Target, the mitochondrial-like UPF0160 protein MYG1 from Nicotiana (possibly one domain of it): MATTVVSPPLGIKRVGTHNGTFHCDEALGCFMILRSKFYDEQVVRTRDPQVLHKLDAVFDVGGVYDPSRDRYDHHQKGFEEVIGFGFTTKLSSAGLIYKHFGKEIIAKEAQLDKEHPDVQRLYLAVYKNFIELSISNSHLILFFP

Starting design, an 82-residue minibinder: GKYSYKIRIKIKLKDKLLRKLLIKLISLFFLFQIKILAEENGATKIKIRITKDKDGNIRTIEVEITTKDGKTVIVILEFELQ

Backbone model:
């Protein structure tokens, strides 16, 4: 019996995060990364370093903040990242993802070229009115009894 | 049993483009959270009904979730513009 080998689709990307309880901030981070260049990727829920090492992006686990390798953890000691532009709120999962992917997301959802002057304005306004508030005080409230 | 939850979000921003973008992003995030909760609780059916205002902005999203044990949960997201 002959089998046809189908090459895997180019650009298959996997995004990893921890396998614990999914809080609102972490859900927001996951939502945002999946609306970025990792659109429609499945999220792998694991803490296994050997699995995480192989993934295209990892957030909220792994102890590494290294955007050049798409690694976005904020739990390590001494982490003090802020978005800039006068904001002082320390970033967590959602905020860190928004810092790196937010303009891309805003441009896409507003149907504007990324270089359009409204993109920067909207990027900061959405941060102020939505993302910053979600980072600072949010917990996922389960609606199921 | 049957449960109903309503979330009302007030938006007082005058910037129409910002308002439209925020409503869109909050709505998409709401539906993403519904998807997570439905998957974690074994939902067998999800019905979504969306209403919009005259400018095409979402006013409400009503989600009815039926779990495999026959429970029904209704969650309503509503935007209140200035």
């Amino acid at each position: 019996m002959a089998t046809t080998v189908v090459s895997p689709p180019l650009g298959i990307k996997r995004v990893g995060t921890h396998n614990g309880t999914f809080h609102c901030d972490e859900a927001l981070g996951c939502f945002m990364i999946l609306r970025s260049k990792f659109y429609d990727e499945q999220v792998v829920r694991t803490r296994d370093p050997q699995v995480l090492h192989k993934l295209d992006a990892v957030f909220d686990v792994g102890g590494v903040y290294d955007p050049s390798r798409d690694r976005y953890d904020h739990h390590q000691k001494g982490f003090e990242e802020v978005i800039g532009f006068g904001f002082t709120t320390k970033l967590s999962s959602a905020g860190l993802i928004y810092k790196h992917f937010g303009k891309e997301i805003i441009a896409k959802e507003a149907q504007l070229d990324k270089e359009h002057p409204d993109v920067q304005r909207l990027y900061l306004a959405v941060y102020k009115n939505f993302i910053e508030l979600s980072i600072s005080n949010s917990h996922l409230i389960l609606f199921f009894p | 049993g049957k449960y109903s939850y309503k979330i009302r979000i007030k938006i007082k921003l005058k910037d129409k483009l910002l308002r439209k973008l925020l409503i869109k992003l909050i709505s998409l995030f709401f539906l993403f959270q519904i998807k997570i909760l439905a998957e974690e609780n074994g939902a067998t059916k999800i019905k979504i009904r969306i209403t919009k205002d005259k400018d095409g902005n979402i006013r409400t999203i009503e989600v009815e979730i039926t779990t495999k044990d026959g429970k029904t949960v209704i969650v309503i997201l509503e935007f209140e513009l200035q």

The site spans target helices bearing Cys24, Phe31, Glu109, Leu122, Val126 and Phe130, plus loops around Phe22 and Phe144. The binder meets it with a helix and neighbouring strands. All structures and binding outcomes here come from computation, not experiment. Each variant is compared with the baseline, the best design so far.

Q: On the binder's helix, Leu25 rests against target Glu109 and Val126, and Gln33 grazes Cys24. Can L25V+Q33W+V73I+V75Y be regarded as beneficial for engaging the target?

A: No, it is predicted to be detrimental. Trp33 reaches target Phe22, His23 and Phe144, but Val25 trades its partners for Phe130, and Ile73 loses Phe144. Those losses may outweigh the gains.

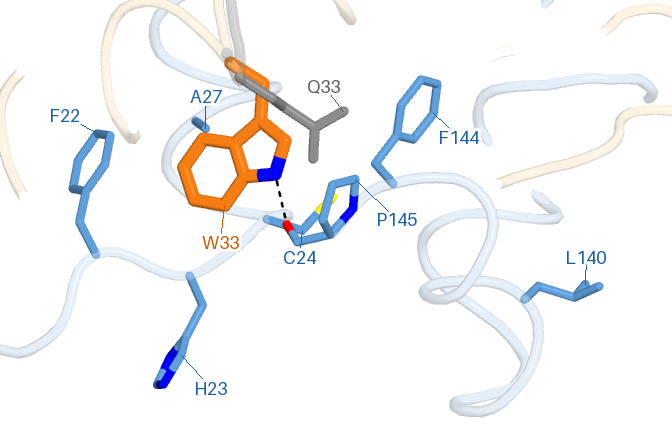
Q33W near target Phe22, His23 and Phe144, with the old side chain gray, the new one orange and target residues blue. Here and below, any dashes link polar atoms that lie close in one sampled model; the text goes by what most predictions agree on, which may be fewer bonds.

Q: The binder's strand residues Tyr3 and Ile7 touch target Pro145 and Phe143, while its helical Leu17 and Leu21 share Leu122. Does Y3K+I7T+L17F+L21M lose affinity?

A: No, it gains predicted affinity and becomes the baseline. The binder repositions: Met21 touches target Ala110 and Leu122, Thr7 meets His139, and Tyr5 picks up Leu142. Lys3 and Phe17 have no lasting partners, so the new seating may matter more than any single change.

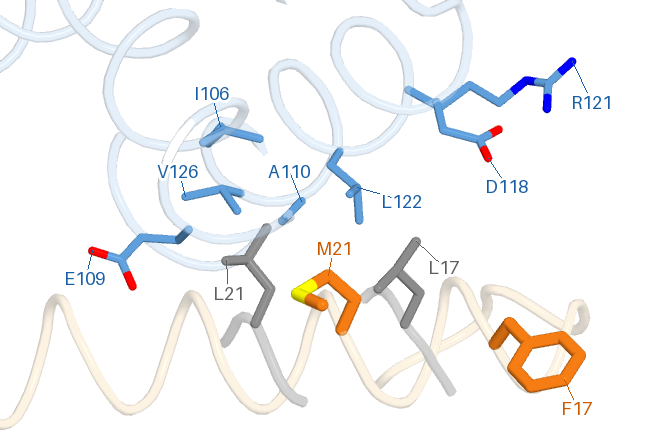
L21M and L17F near target Ala110, Arg121 and Leu122.

Q: Binder Lys10, on a strand, brushes target Asn129, and the helix's Leu28 lies against Phe31, Arg35 and Glu109. Does K10F+L28G make a weaker binder?

A: Yes, weaker in the model. Phe10 finds no steady partner, Gly28 hardly reaches target Phe31, and the pose moves. Glycine probably costs both packing and helix stability.

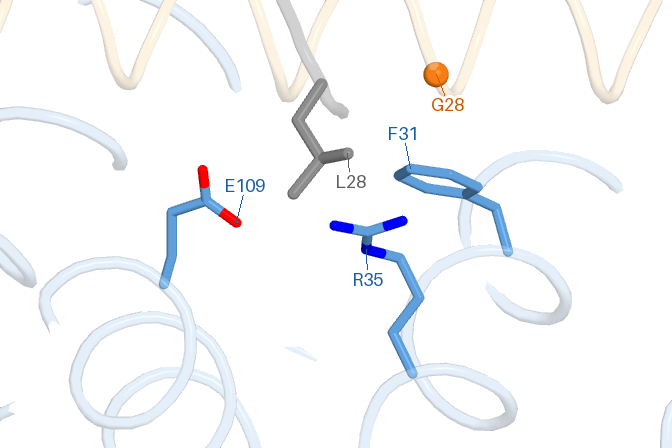
L28G beside target Phe31, Arg35 and Glu109.

Q: Binder Gln33 hydrogen-bonds to the backbone of target Cys24, Leu37 sits against His23 and Phe144, and Glu40 pairs with Arg45. Does Q33R+L37Q+E40S+I65M bind more tightly or more loosely?

A: More loosely, by prediction. Gln37 gains a hydrogen bond to target Phe22's backbone, but Arg33 lacks the old one and Ser40 gives up the salt bridge. Added polarity in a largely hydrophobic patch may also hurt.

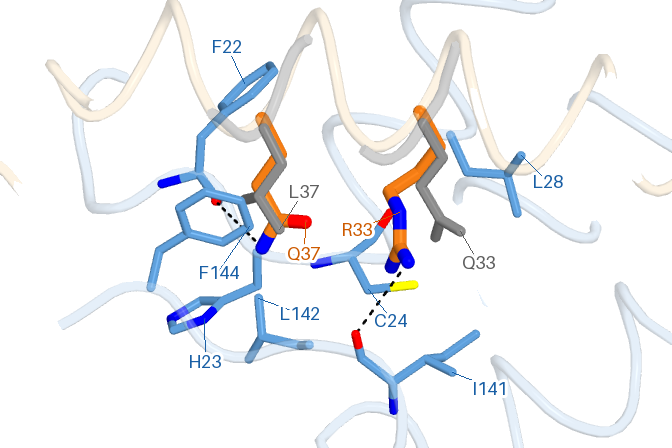
L37Q and Q33R near target Phe22, Cys24 and Phe144.

Q: Binder Phe30 leans on target Phe130, and Gln33 on Cys24, Ala27 and Leu28. Can F30Y+Q33R be regarded as beneficial?

A: No, it is predicted to be highly detrimental. The pose shifts, with Tyr30 moving to target Leu142 and Arg33 bonding to Phe22's backbone. The added hydroxyl or the long, charged arginine may fit poorly here.

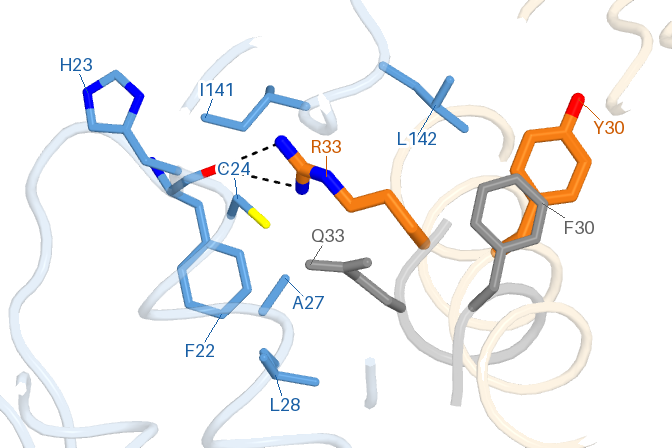
Q33R and F30Y near target Phe22, Ala27 and Leu142.

Q: Binder Leu28 contacts target Phe31, Gln33 bonds to Cys24, and the strand residue Ile65 touches Phe144. Does K10N+L28W+Q33M+I65M lose affinity?

A: No, predicted affinity is about preserved, and the baseline stays. Trp28 adds target Ile105, Met33 lies against Cys24, Leu28 and Phe130, and Met65 retains Phe144. Hydrophobic packing may make up for the missing hydrogen bond.

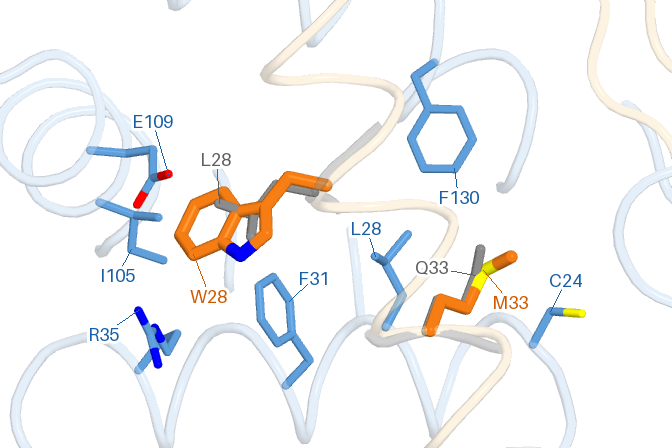
Q33M and L28W near target Cys24, Phe31 and Ile105.

Q: On the binder, Ile26 meets target Phe130, while Thr67 has no regular partner. Does I26W+T67M make a weaker binder?

A: Yes, far weaker in the model. Trp26 touches target Phe130 and Ile141, Met67 stays unengaged, and the binder moves. The large indole may force the helix out of place.

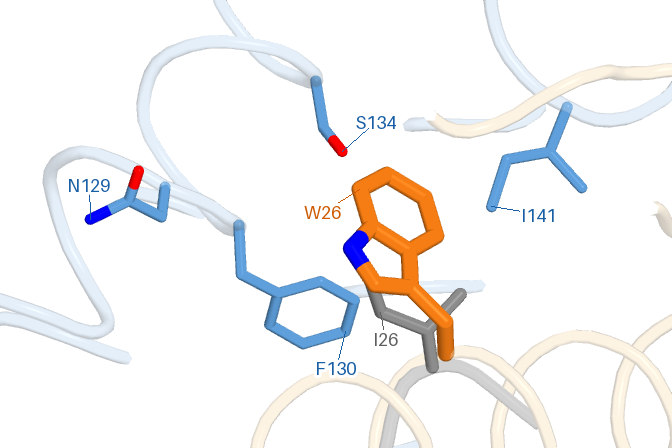
I26W near target Phe130 and Ile141, with the old binder laid onto the new pose.

Q: Binder Phe29 nestles among target Phe31, Met32, Tyr98, Ile105, Phe130 and Ile131, and Leu37 contacts His23 and Phe144. Would you tell me whether I11P+F29I+L37S+I65R binds more tightly or more loosely?

A: More loosely, the model predicts. Ile29 reaches only target Leu28, Phe31 and Phe130, and Ser37 merely skims its neighbours. Both likely leave hydrophobic space unfilled, and proline may disturb the strand.

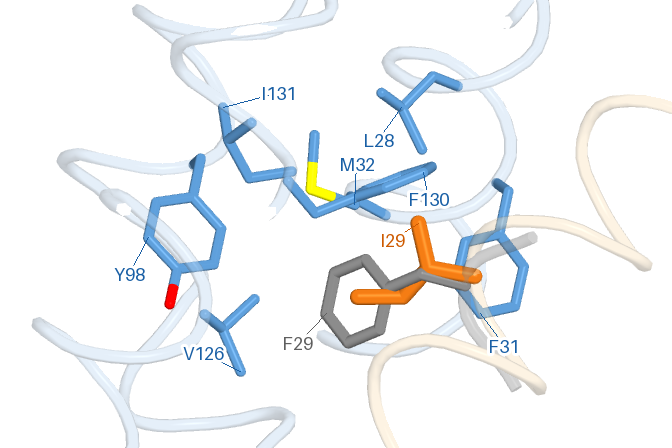
F29I among target Phe31, Tyr98 and Phe130.

Q: Binder Met21 touches target Ala110 and Leu122, Asn41 meets Phe144, and Val75 meets Leu142. Can M21L+N41L+V73I+V75I be regarded as beneficial?

A: No, it is detrimental in the prediction. Leu21 spreads across target Ile106, Glu109, Leu122 and Val126, but Leu41 loses Phe144. Several contacts revert to those of the starting design, suggesting a return toward its less favored seating.

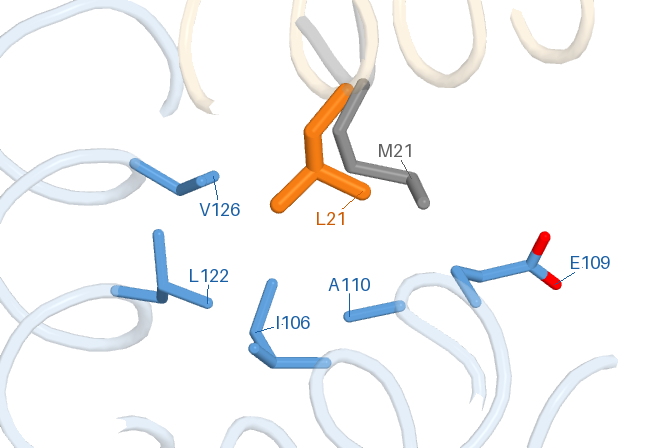
M21L near target Ile106, Leu122 and Val126, with the old binder laid onto the new pose.

Q: Binder Phe29 occupies the pocket around target Tyr98 and Phe130, while Phe32 rests on Phe31. Does F29W+F32W lose affinity?

A: Yes, much predicted affinity is lost. Both tryptophans keep the same partners, so contacts do not explain it. Crowding by the larger rings is one possibility.

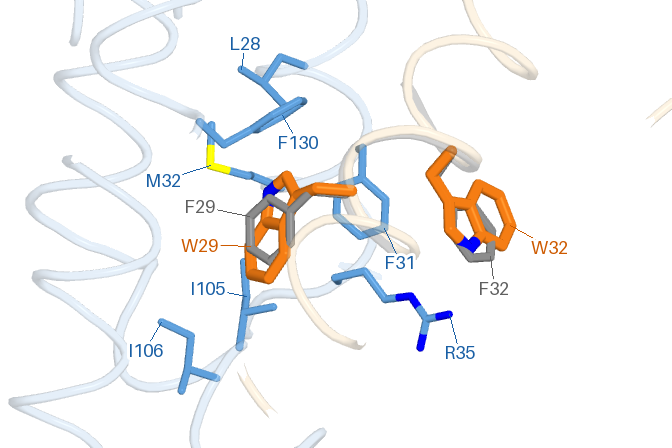
F29W and F32W near target Phe31, Ile105 and Phe130.

Q: Binder Leu25 fits among target Ile106, Glu109, Leu122 and Val126, and Gln33 bonds to Cys24. Does L25Y+Q33E make a weaker binder?

A: Yes, it is modelled as weaker. Tyr25 hydrogen-bonds to the backbone of target Ile106 and Ala110 but leaves Val126, and Glu33 loses its bond. The ring may fit less well than leucine, and burying a charge could add a penalty.

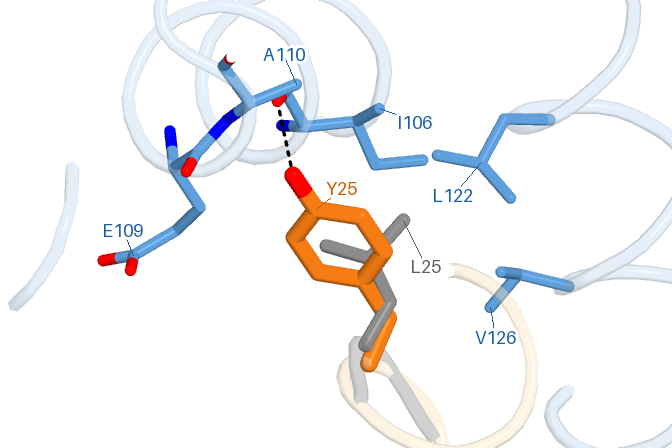
L25Y among target Ile106, Ala110 and Val126.

Q: Binder Met21 lies on target Ala110 and Leu122, and Leu37 on His23, Cys24, Leu142 and Phe144. Does M21I+L37Y bind more tightly or more loosely?

A: Much more loosely, as computed. Ile21 keeps its partners, but Tyr37 touches only target Ile141, and binder Phe29 loses Tyr98 and Ile131. Tyrosine seems too bulky for the space leucine fills.

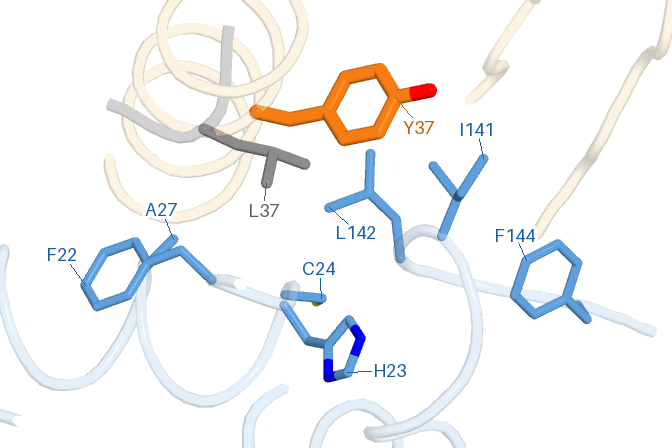
L37Y near target His23, Ile141 and Phe144.

Q: Binder Tyr5 contacts target Leu142, Leu25 sits by Ile106 and Val126, and Phe30 meets Phe130. Can Y5W+L25S+F30Q+V73A be regarded as beneficial?

A: No, the prediction is that it is detrimental. Trp5 moves to target His139, Ser25 scarcely reaches its neighbours, and Gln30 stays on Phe130. Polar replacements probably cover these hydrophobic surfaces poorly.

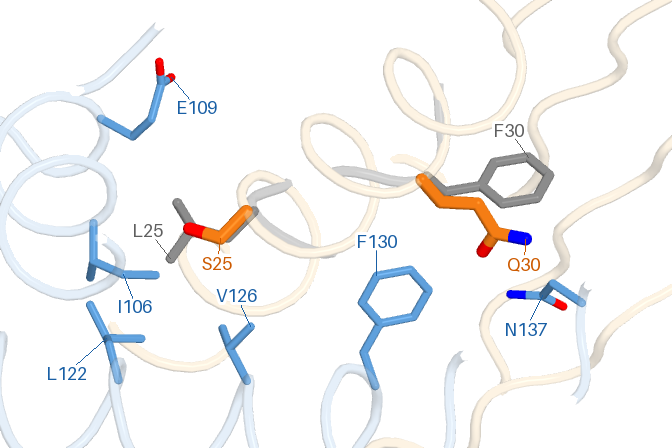
L25S and F30Q near target Ile106, Val126 and Phe130.

Q: Binder Thr7 touches target His139, Leu25 fills the hollow by Leu122, and Val73 grazes Leu142. Does T7V+I11M+L25Y+V73P lose affinity?

A: Yes, the predicted loss is large. Tyr25 retains only target Glu109, and the other new residues make no consistent contact. Tyrosine again seems a poor fit, and Pro73 may disrupt its strand.

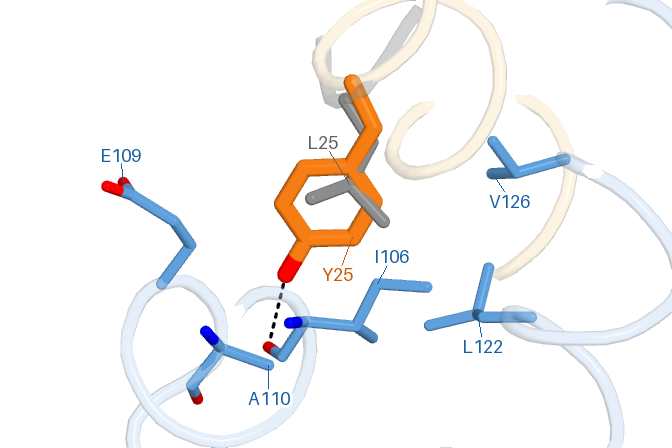
L25Y near target Glu109, Leu122 and Val126.

Q: Binder Phe32 lies against target Phe31, and Leu37 against His23, Cys24, Leu142 and Phe144. Does F32M+L37M make a weaker binder?

A: No, a stronger one by prediction, and it becomes the baseline. Met32 keeps target Phe31, Met37 exchanges Leu142 for Phe143, and Val75 gains Ile141. Flexible hydrophobic chains may settle better here, though neither change is tested alone.

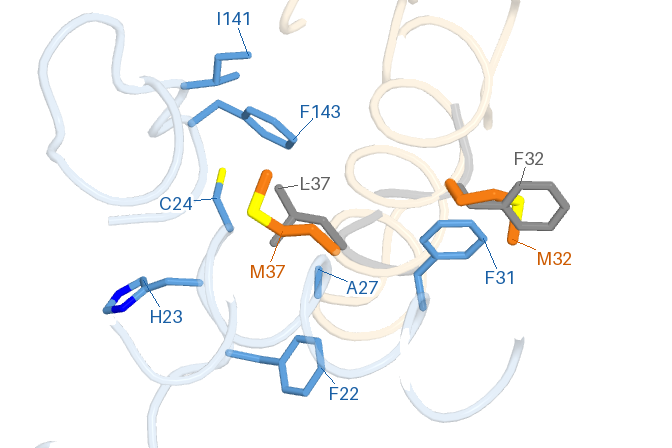
L37M and F32M near target His23, Phe31 and Phe143.

Q: Binder Met21 contacts target Ala110 and Leu122, while Gln33 now hydrogen-bonds to both Cys24 and Ser134. Does M21R+Q33T bind more tightly or more loosely?

A: Neither; it is predicted to bind about as well, and the baseline stays. Arg21 rests on target Leu112 and Leu122, perhaps using its long stem as methionine does. Thr33 touches Cys24, Ala27 and Leu28 without hydrogen bonds, suggesting those bonds are dispensable.

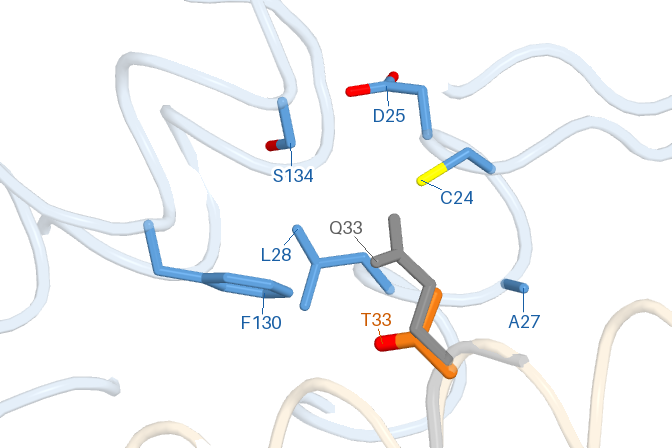
Q33T near target Cys24, Leu28 and Ser134.

The best design overall carries Y3K+I7T+L17F+L21M+F32M+L37M and is predicted to bind better than the start: GKKSYKTRIKIKLKDKFLRKMLIKLISLFFLMQIKIMAEENGATKIKIRITKDKDGNIRTIEVEITTKDGKTVIVILEFELQ

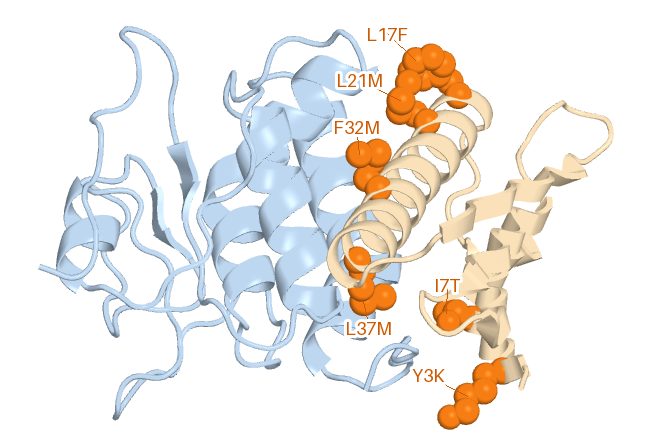
The final complex, with the target pale blue, the binder pale orange and side chains that differ from the start as orange spheres.

The predictions favor a closely fitted hydrophobic helix face, although the changes come in groups and individual preferences remain inferences. At its centre, binder Phe29 fills the pocket around target Tyr98 and Phe130, Leu25 covers Ile106 and Val126, and Ile26 and Phe30 lie against Phe130. Flexible methionines suit binder positions 21, 32 and 37. Position 28 appears to need a substantial hydrophobic side chain, while position 33 accommodates uncharged glutamine, methionine or threonine. At the edge, binder Glu40 pairs with target Arg45, and the binder's strands cover target Ile141 to Phe144.

On the binder, the predictions discourage tryptophan at 26, 29 or 32, tyrosine at 25 or 37, smaller side chains at 25, 28, 29 or 37, added polarity at 30, charge at 33 and proline in the strands.